Biochemist: The target is peptide deformylase from Candidatus Vidania fulgoroideae: MLLFFYLSSMKIFFPDKLLFKKSKKVKNYKKINNILRIMKKEIKNYKEYVAISSVQIGYLKRIFIVKNILNKKYYTFINPKILWKSKIKKYSYEGCISIPNFYNKILRNREILLETYCEKKIYHKFFFKNFFSFCVQHEIDHLNGKLINMV

The starting design is a 70-residue minibinder: MKELSPEEQEKLLKRVKKIAFGPEAENYTIERDEETVTLYVLNYPPGKNAAIEMDKKAGDGGLPTIVEEL

Co-folded model of the target and the binder:
Amino acid sequence: MLLFFYLSSMKIFFPDKLLFKKSKKVKNYKKINNILRIMKKEIKNYKEYVAISSVQIGYLKRIFIVKNILNKKYYTFINPKILWKSKIKKYSYEGCISIPNFYNKILRNREILLETYCEKKIYHKFFFKNFFSFCVQHEIDHLNGKLINMV
Amino acid sequence: MKELSPEEQEKLLKRVKKIAFGPEAENYTIERDEETVTLYVLNYPPGKNAAIEMDKKAGDGGLPTIVEEL
């Protein structure tokens, strides 16, 4: 019986108040390595989830990571900002690590252009469509204190 | 995820070019290698080049990366 085995985890679950707070920009990139290590450790345990925001492990910083299953890389997104979003929207069926066994149908922009920094403070722009567009919008919602059960 | 045809890949890259650099970025070329397709934006702004690249296997959910040169 493993029903209560999240005690060894640093994960934050609904309705913890931290999940509703707006995360703050990262200013000191030298102090986030431990946050990134914990985020990667936690997301490794979830085969069905490809992304996690730092607020979900208790850190109110504007950081999320995405696991790209095609090339087995983790992409780190720090201080992300959506520069452009398509007028076309699609329904996305989403779950959330912080709300176990809850799924919702969310209307999302089909495409986005994102600017961000990586852990080495290097500037990047990414174009996302479909699944990863929905995924990135989901993680940015977390950084803004918004969950899929509030839409 | 299904792979995009070469025509679909080029259409996507041209769309990203228009979104990221605007309609004024008219000069471009597209190059392919074994794993990637790259659209090079030429001389925009004047004196600068940029690249938009994607994995050929990324399919409909791909992650095109914009590589800008300053």
């Amino acid at each position: 019986m493993l029903l209560f085995f999240y005690l060894s985890s640093m994960k934050i679950f609904f309705p913890d108040k931290l999940l509703f707070k707006k995360s703050k920009k990262v200013k000191n990139y030298k102090k986030i390595n431990n946050i990134l290590r914990i985020m990667k450790k936690e997301i490794k345990n979830y085969k069905e989830y490809v992304a996690i925001s730092s607020v979900q492990i208790g850190y109110l910083k504007r950081i999320f990571i995405v696991k790209n299953i095609l090339n087995k890389k983790y992409y780190t997104f720090i201080n992300p900002k959506i520069l452009w979003k398509s007028k076309i929207k699609k329904y996305s069926y989403e779950g959330c690590i912080s709300i176990p066994n809850f799924y919702n149908k969310i209307l999302r922009n089909r495409e986005i252009l994102l600017e961000t920094y990586c852990e080495k403070k290097i500037y990047h722009k990414f174009f996302f469509k479909n699944f990863f567009s929905f995924c990135v919008q989901h993680e940015i919602d977390h950084l803004n204190g918004k969950l899929i059960n509030m839409v | 995820m299904k792979e995009l045809s070469p025509e679909e890949q080029e259409k996507l890259l041209k769309r990203v070019k228009k979104i990221a650099f605007g309609p004024e970025a008219e000069n471009y070329t597209i190059e392919r290698d074994e794993e990637t397709v790259t659209l090079y934006v030429l001389n925009y702004p004047p004196g600068k080049n940029a690249a938009i690249e994607m994995d050929k296997k990324a399919g409909d959910g791909g992650l095109p990366t914009i590589v800008e040169e300053l």

Where do they meet?

Structural biologist: The binder's first helix lies against the target's Trp84, Glu111 and Phe127, while a binder loop and the fourth strand follow the target from Lys125 to Phe132. All structures and binding effects here are computed, not measured.

Biochemist: The first step is L12Y/L63F. The binder's helical Leu12 packs on target Phe127, and its loop residue Leu63 on target Tyr75, Phe128 and Phe132. Should I worry about binding?

Structural biologist: Yes, it is predicted to worsen sharply, and no reliable pose emerges. The aromatic rings may be too bulky, though either mutation could be responsible.

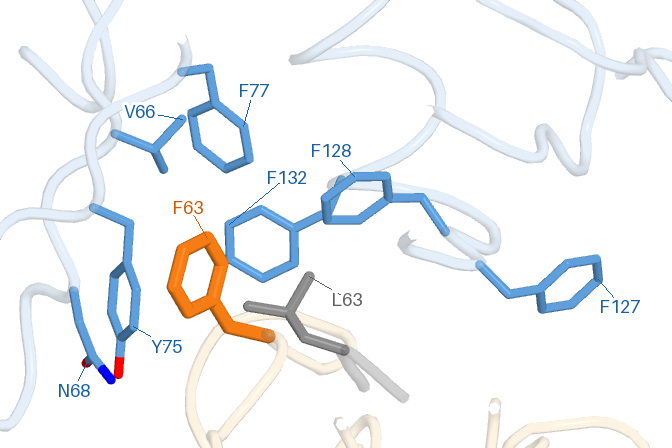
L63F near target Tyr75, Phe128 and Phe132, with the old side chain gray, the new one orange and target residues blue. Only one of the repeated predictions is pictured each time, with dashes for its possible hydrogen bonds; the discussion ignores those that don't recur across predictions.

Biochemist: Take L4V/D60Y, both in loops. Leu4 has no lasting contact, while Asp60 forms a salt bridge with target Lys129 and hydrogen bonds with target Asn130. Keep it or drop it?

Structural biologist: Drop it; predicted binding suffers and the placement becomes uncertain. Losing aspartate's charge is the likelier cause, but this pair doesn't isolate it.

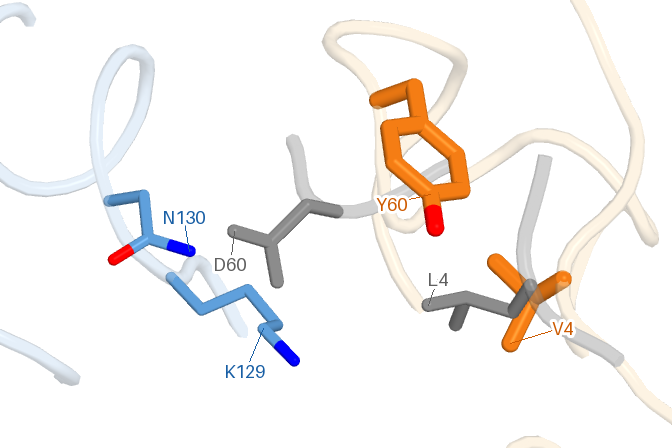
D60Y and L4V, with target Lys129 and Asn130.

Biochemist: In I19Y/A20G/G59K/E68Q, helical Ile19 starts against target Trp84 and Phe127, and Ala20 grazes target Leu113. Gly59 has no regular partner, and Glu68 pairs with target Lys125. Tell me whether binding changes.

Structural biologist: It seems to: modelled binding weakens greatly, with no trustworthy pose. Crowding at 19, a glycine-loosened helix or the missing charge at 68 could each contribute.

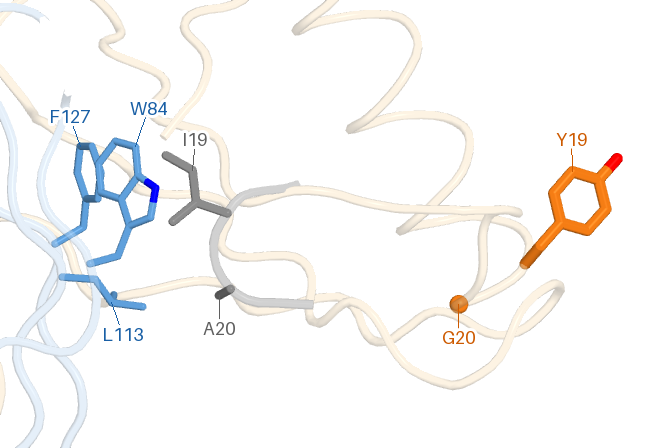
I19Y and A20G overlaid on the earlier pose, with target Trp84, Leu113 and Phe127.

Biochemist: Asp55, in the third strand, has no consistent target contact. Does binding rise after D55N?

Structural biologist: Yes, it is predicted to rise, so this becomes the baseline. Asn55 only brushes target Leu70, where a neutral amide may be more comfortable than a charge. The nearby loop also resettles. Binder Leu63 trades target Phe128 and Phe132 for Leu70, while binder Pro64 gains target Tyr75 and Phe126 and loses its backbone hydrogen bond to Phe127.

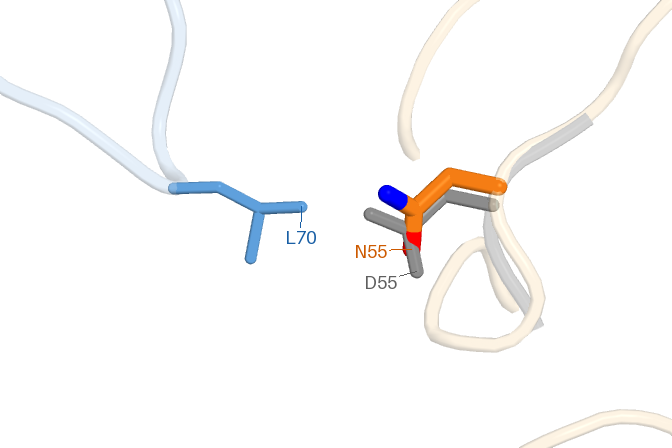
D55N beside target Leu70.

Biochemist: Ile19 now nestles against target Trp84, Leu113 and Phe127. Is I19M a cause for concern?

Structural biologist: Yes, expected binding falls steeply, and the binder finds no convincing position. Methionine is hydrophobic too, so I infer that this patch prefers isoleucine's compact, branched shape.

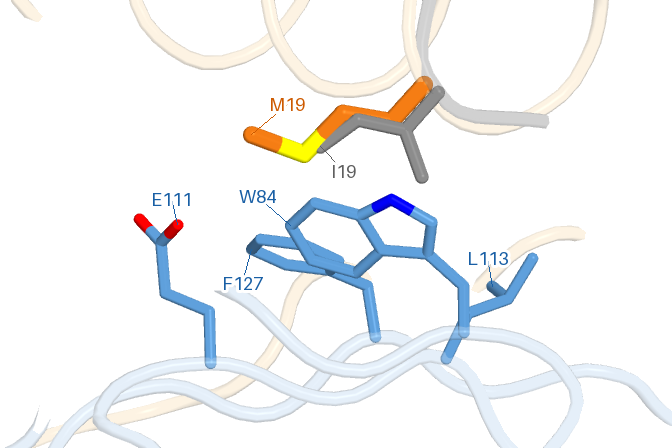
I19M overlaid on the earlier pose, with target Trp84, Glu111, Leu113 and Phe127.

Biochemist: T65I/E68K changes the fourth strand. Thr65 rests on target Phe127 and shares a backbone hydrogen bond with it, while Glu68 now has no stable contact. Would you keep this variant?

Structural biologist: Keep it; predicted binding improves, making it the baseline. Ile65 retains the packing and hydrogen bond, and Lys68 stays clear of the target. Isoleucine favors strands and plausibly suits an aromatic neighbor better than threonine, although the charge reversal might also contribute.

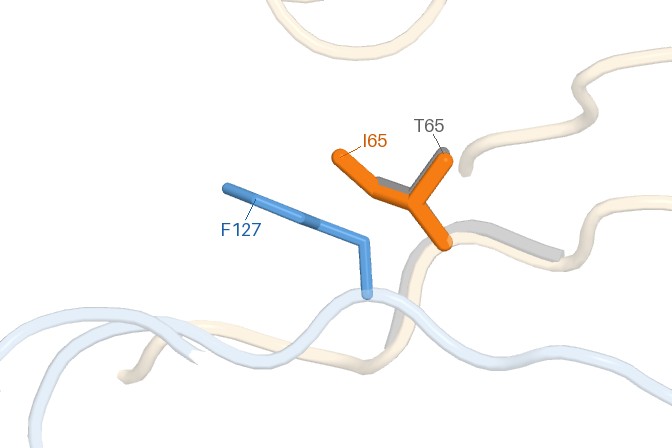
T65I against target Phe127.

Biochemist: Now I19Y alone, replacing the isoleucine that touches target Trp84, Leu113 and Phe127. Does it affect binding?

Structural biologist: It seems to: computed binding is much weaker. Tyr19 still meets Trp84 and Phe127 and adds a hydrogen bond to target Glu111, but loses Leu113. Binder Arg15 also approaches the like-charged target Lys129. The new bond apparently can't compensate for a poorer fit.

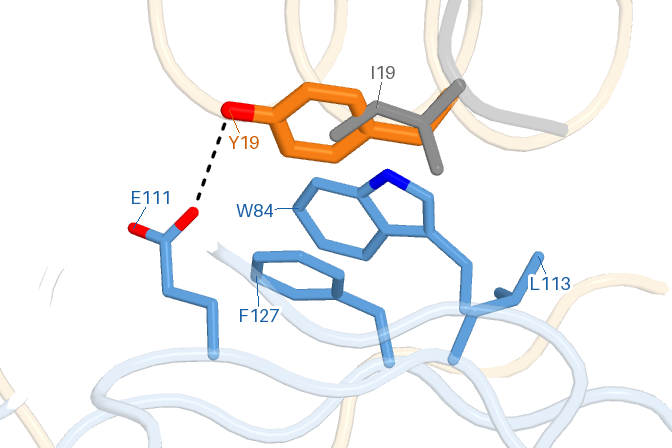
I19Y among target Trp84, Glu111, Leu113 and Phe127.

Biochemist: At this point Asp60 just reaches target Asn130, and the strand's Ile66 lies on target Phe126. Determine whether binding rises after D60E/I66L.

Structural biologist: No, it falls heavily in the prediction, leaving no dependable pose. Both swaps preserve chemical character, so side-chain length or branching probably matters at one or both positions.

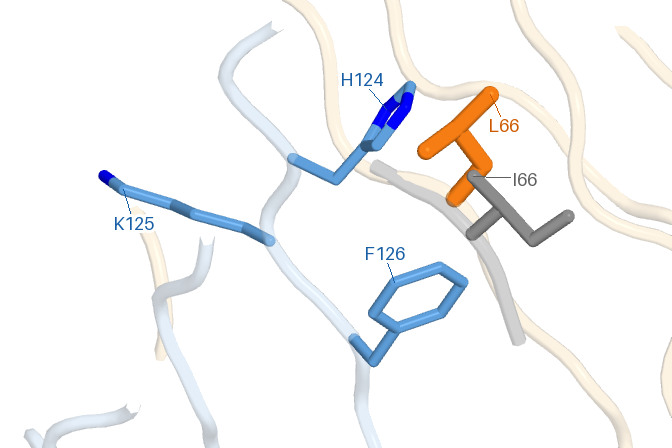
I66L beside target His124, Lys125 and Phe126.

Biochemist: Next is K17F/P23K/P45E/L63S. Of the old residues, only Leu63 keeps up a contact, with target Leu70. Should I be worried?

Structural biologist: No, predicted binding strengthens, and all four mutations join the baseline. Ser63 lightly touches target Leu70, Tyr75 and Phe132, and the other three remain off the interface. Binder Ala20 takes over target Leu113 from Ile19, and binder Glu69 gains a salt bridge to target Lys125. A smaller residue at 63 may let the binder settle, but no single mutation can be credited.

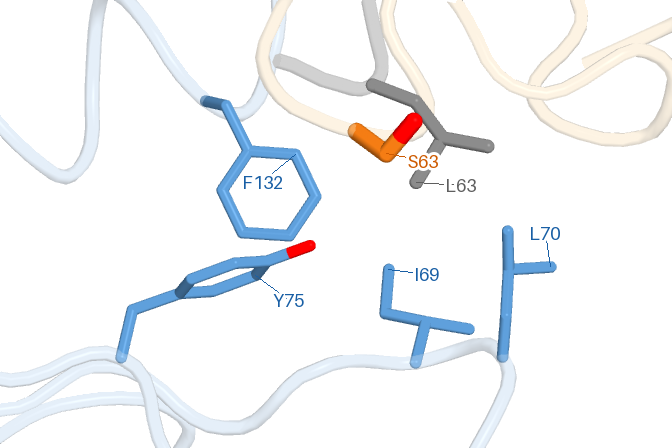
L63S near target Ile69, Leu70, Tyr75 and Phe132.

Biochemist: The helix's Arg15 forms a salt bridge with target Glu111 but sits near the positive target Arg110. Would you keep R15I or drop it?

Structural biologist: Drop it; modelled binding suffers. Ile15 makes no persistent contact, suggesting that the salt bridge is worth more than relief from the repulsion.

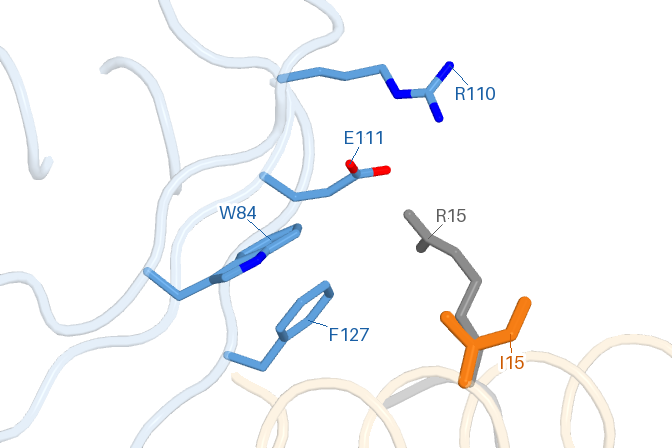
R15I with target Trp84, Arg110, Glu111 and Phe127.

Biochemist: Gly62, in the loop, skims target Phe132. Tell me whether G62T affects binding.

Structural biologist: It doesn't appear to in the prediction, so the baseline stands. Thr62 skims target Leu70 and Phe132, probably too lightly to matter.

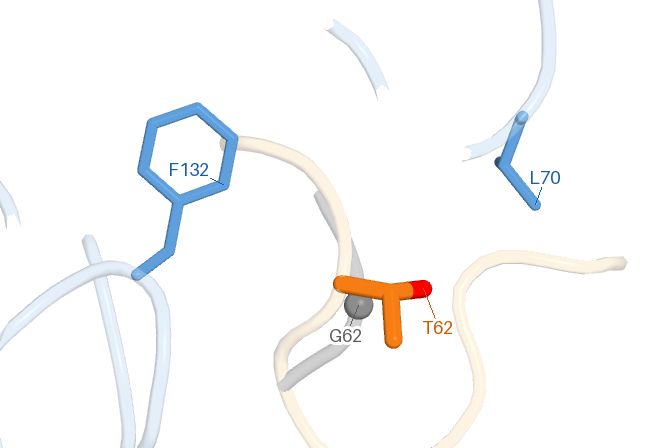
G62T near target Leu70 and Phe132.

Biochemist: N43D/G62T combines that swap beside target Phe132 with one at Asn43, a loop residue off the interface. Does binding rise?

Structural biologist: No, predicted binding stays about flat, and neither is adopted. Asp43 finds no partner and Thr62 grazes Phe132. Binder Gly61 gains a backbone hydrogen bond to Phe132 while Asn55 loses its packing on target Leu70, perhaps an even trade.

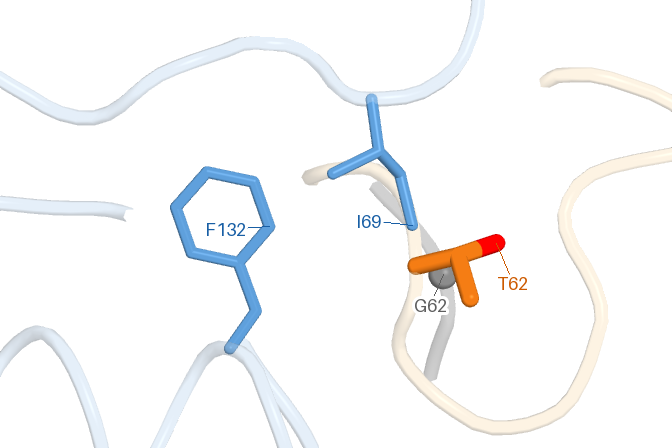
G62T near target Ile69 and Phe132.

Biochemist: Consider I19L/S63V/V67Y/E69Q. Ile19 sits on target Trp84 and Phe127, and Ser63 brushes target Leu70, Tyr75 and Phe132. In the strand, Val67 packs on target Lys125 and bonds to its backbone, while Glu69 pairs with its charge. Might this wreck binding?

Structural biologist: Yes, a large loss is predicted. Leu19 keeps its partners, but Val63 only grazes target Phe127 and Phe128, Tyr67 moves to target Tyr123, and Gln69 loses the salt bridge. Binder Leu12 and Pro64 also lose packing on target Lys129 and Phe128, respectively. Disrupted strand pairing is a plausible cause, though I can't apportion blame.

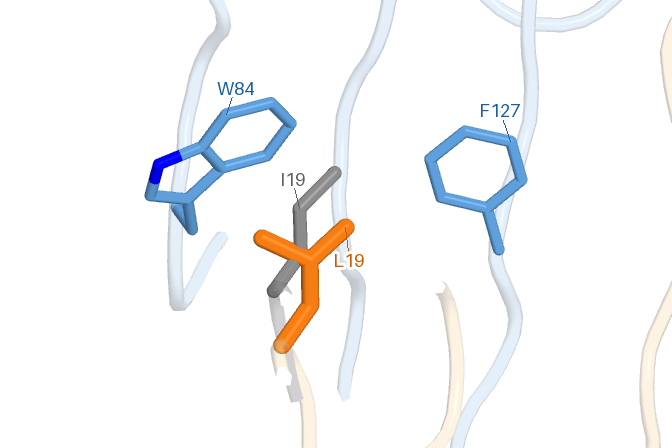
I19L against target Trp84 and Phe127.

Biochemist: What about R15D/I19V/N55L/A58N? Arg15 pairs with target Glu111 near Arg110, and Ile19 contacts target Trp84 and Phe127. Asn55 rests on target Leu70, which Ala58 just reaches. Keep or drop?

Structural biologist: Drop it; expected binding suffers badly, and no clear pose remains. Asp15 could repel Glu111 and Val19 could underfill its patch, but the mutations' effects can't be separated.

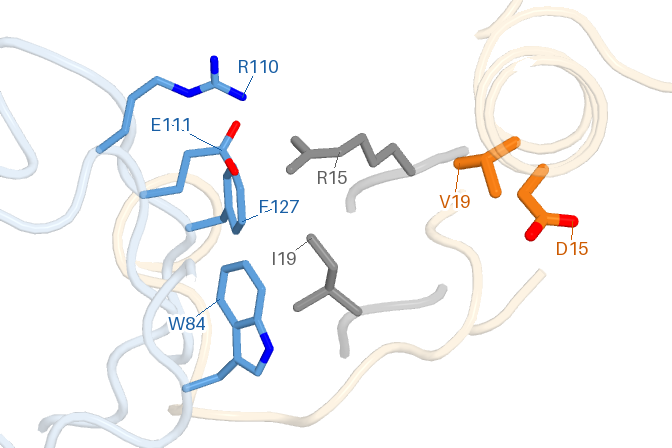
R15D and I19V overlaid on the earlier pose, with target Trp84, Arg110, Glu111 and Phe127.

Biochemist: In L42K/G62T, the second strand's Leu42 has no regular target contact, and Gly62 skims target Phe132. Is binding affected?

Structural biologist: Not appreciably, by the prediction, so the baseline stays. Lys42 finds no partner, and Thr62 brushes target Leu70 and Phe132. Binder Gly61 gains the backbone bond to Phe132, possibly offsetting Asp60's loss of its salt bridge to target Lys129 and backbone bond to target Asn130.

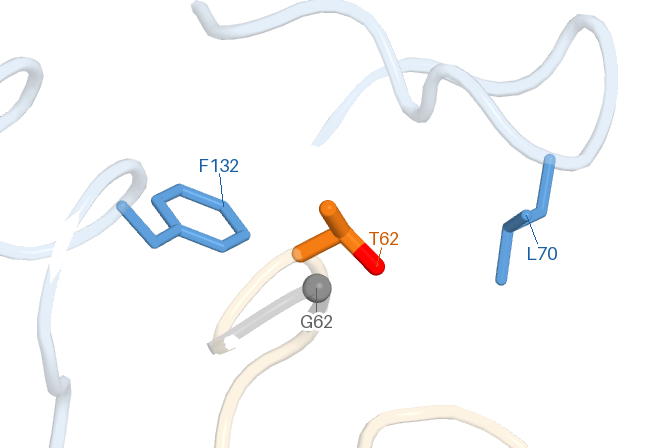
G62T beside target Leu70 and Phe132.

Biochemist: Val67 lies against target Lys125, and their backbones are hydrogen bonded. Does binding rise with V67Y alone?

Structural biologist: No, computed binding falls sharply. Tyr67 preserves those interactions, yet binder Leu12, Ala20 and Asn55 lose their packing on target Lys129, Leu113 and Leu70, respectively. The large ring may be nudging the binder out of place.

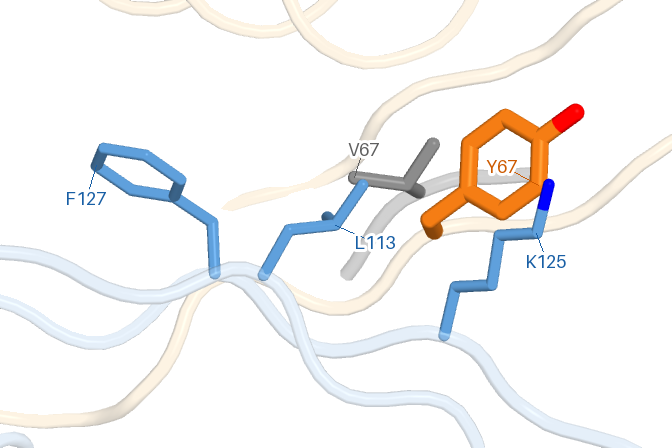
V67Y with target Leu113, Lys125 and Phe127.

Biochemist: Glu26 is a loop residue with no steady partner on the target. Should E26K worry me?

Structural biologist: No, it seems to leave predicted binding alone, and it isn't carried forward. Lys26 also stays away from the target, which likely explains why its charge matters little.

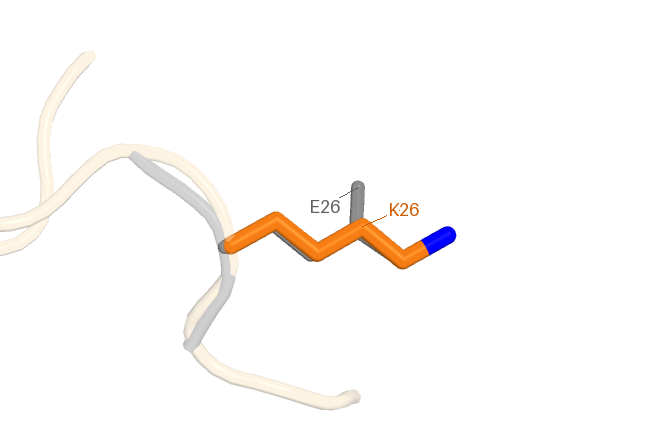
E26K, with no target residue close enough to draw.

Biochemist: Asp60 has its salt bridge to target Lys129 and hydrogen bonds to target Asn130. Would you keep D60Y on its own?

Structural biologist: Drop it; predicted binding suffers severely, with no reliable placement. Step 15 tolerates losing the salt bridge, so tyrosine's bulk may matter as well as the missing charge.

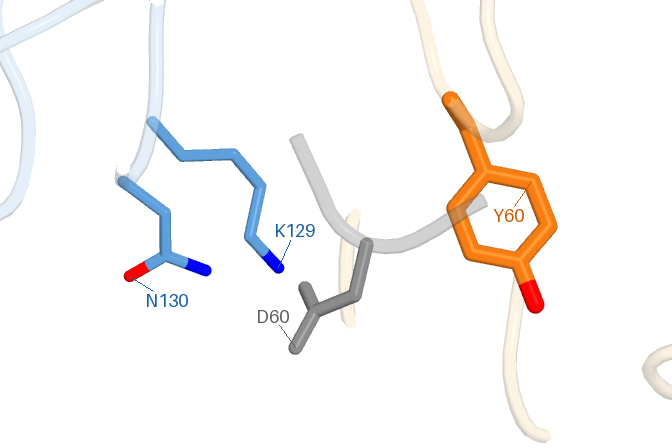
D60Y overlaid on the earlier pose, with target Lys129 and Asn130.

Biochemist: Which design comes out best?

Structural biologist: The one from step 9, carrying K17F/P23K/P45E/D55N/L63S/T65I/E68K. It has a confidently modelled interface and is predicted to bind far better than the start: MKELSPEEQEKLLKRVFKIAFGKEAENYTIERDEETVTLYVLNYEPGKNAAIEMNKKAGDGGSPIIVKEL

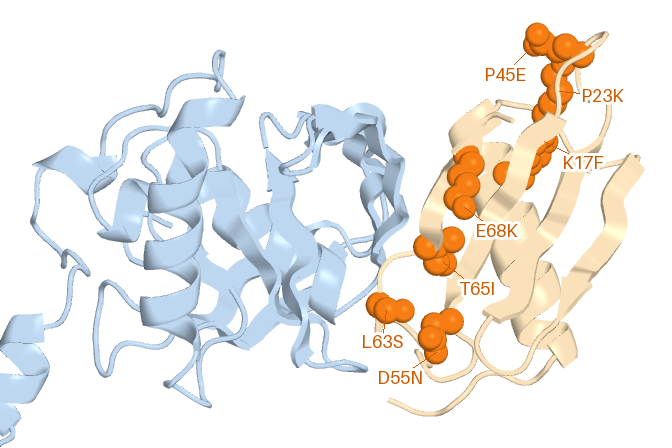
The final complex, with the target pale blue, the binder pale orange and side chains that differ from the start as orange spheres.

Biochemist: So what does this target want from a binder?

Structural biologist: The predictions favor a helix and a strand meeting around target Phe127. In the binder's helix, they favor Val16 on that ring, Ile19 against it and target Trp84, and a positive Arg15 facing target Glu111. In the strand, they favor branched hydrophobic residues at 65, 66 and 67, with backbone bonds to target Phe127 and Lys125, and an acidic residue at 69 to meet Lys125.

Near target Leu70, neutral Asn55 is preferred to aspartate. The binder's loop does best with a short, acidic Asp60 by target Lys129 and Asn130, Pro64 among the target's aromatic rings, and possibly a small residue at 63. Positions 26, 42, 43 and 62 look tolerant of the swaps tried. The predictions argue against tyrosine at 19, 60 or 67, methionine at 19, and giving up Arg15's charge.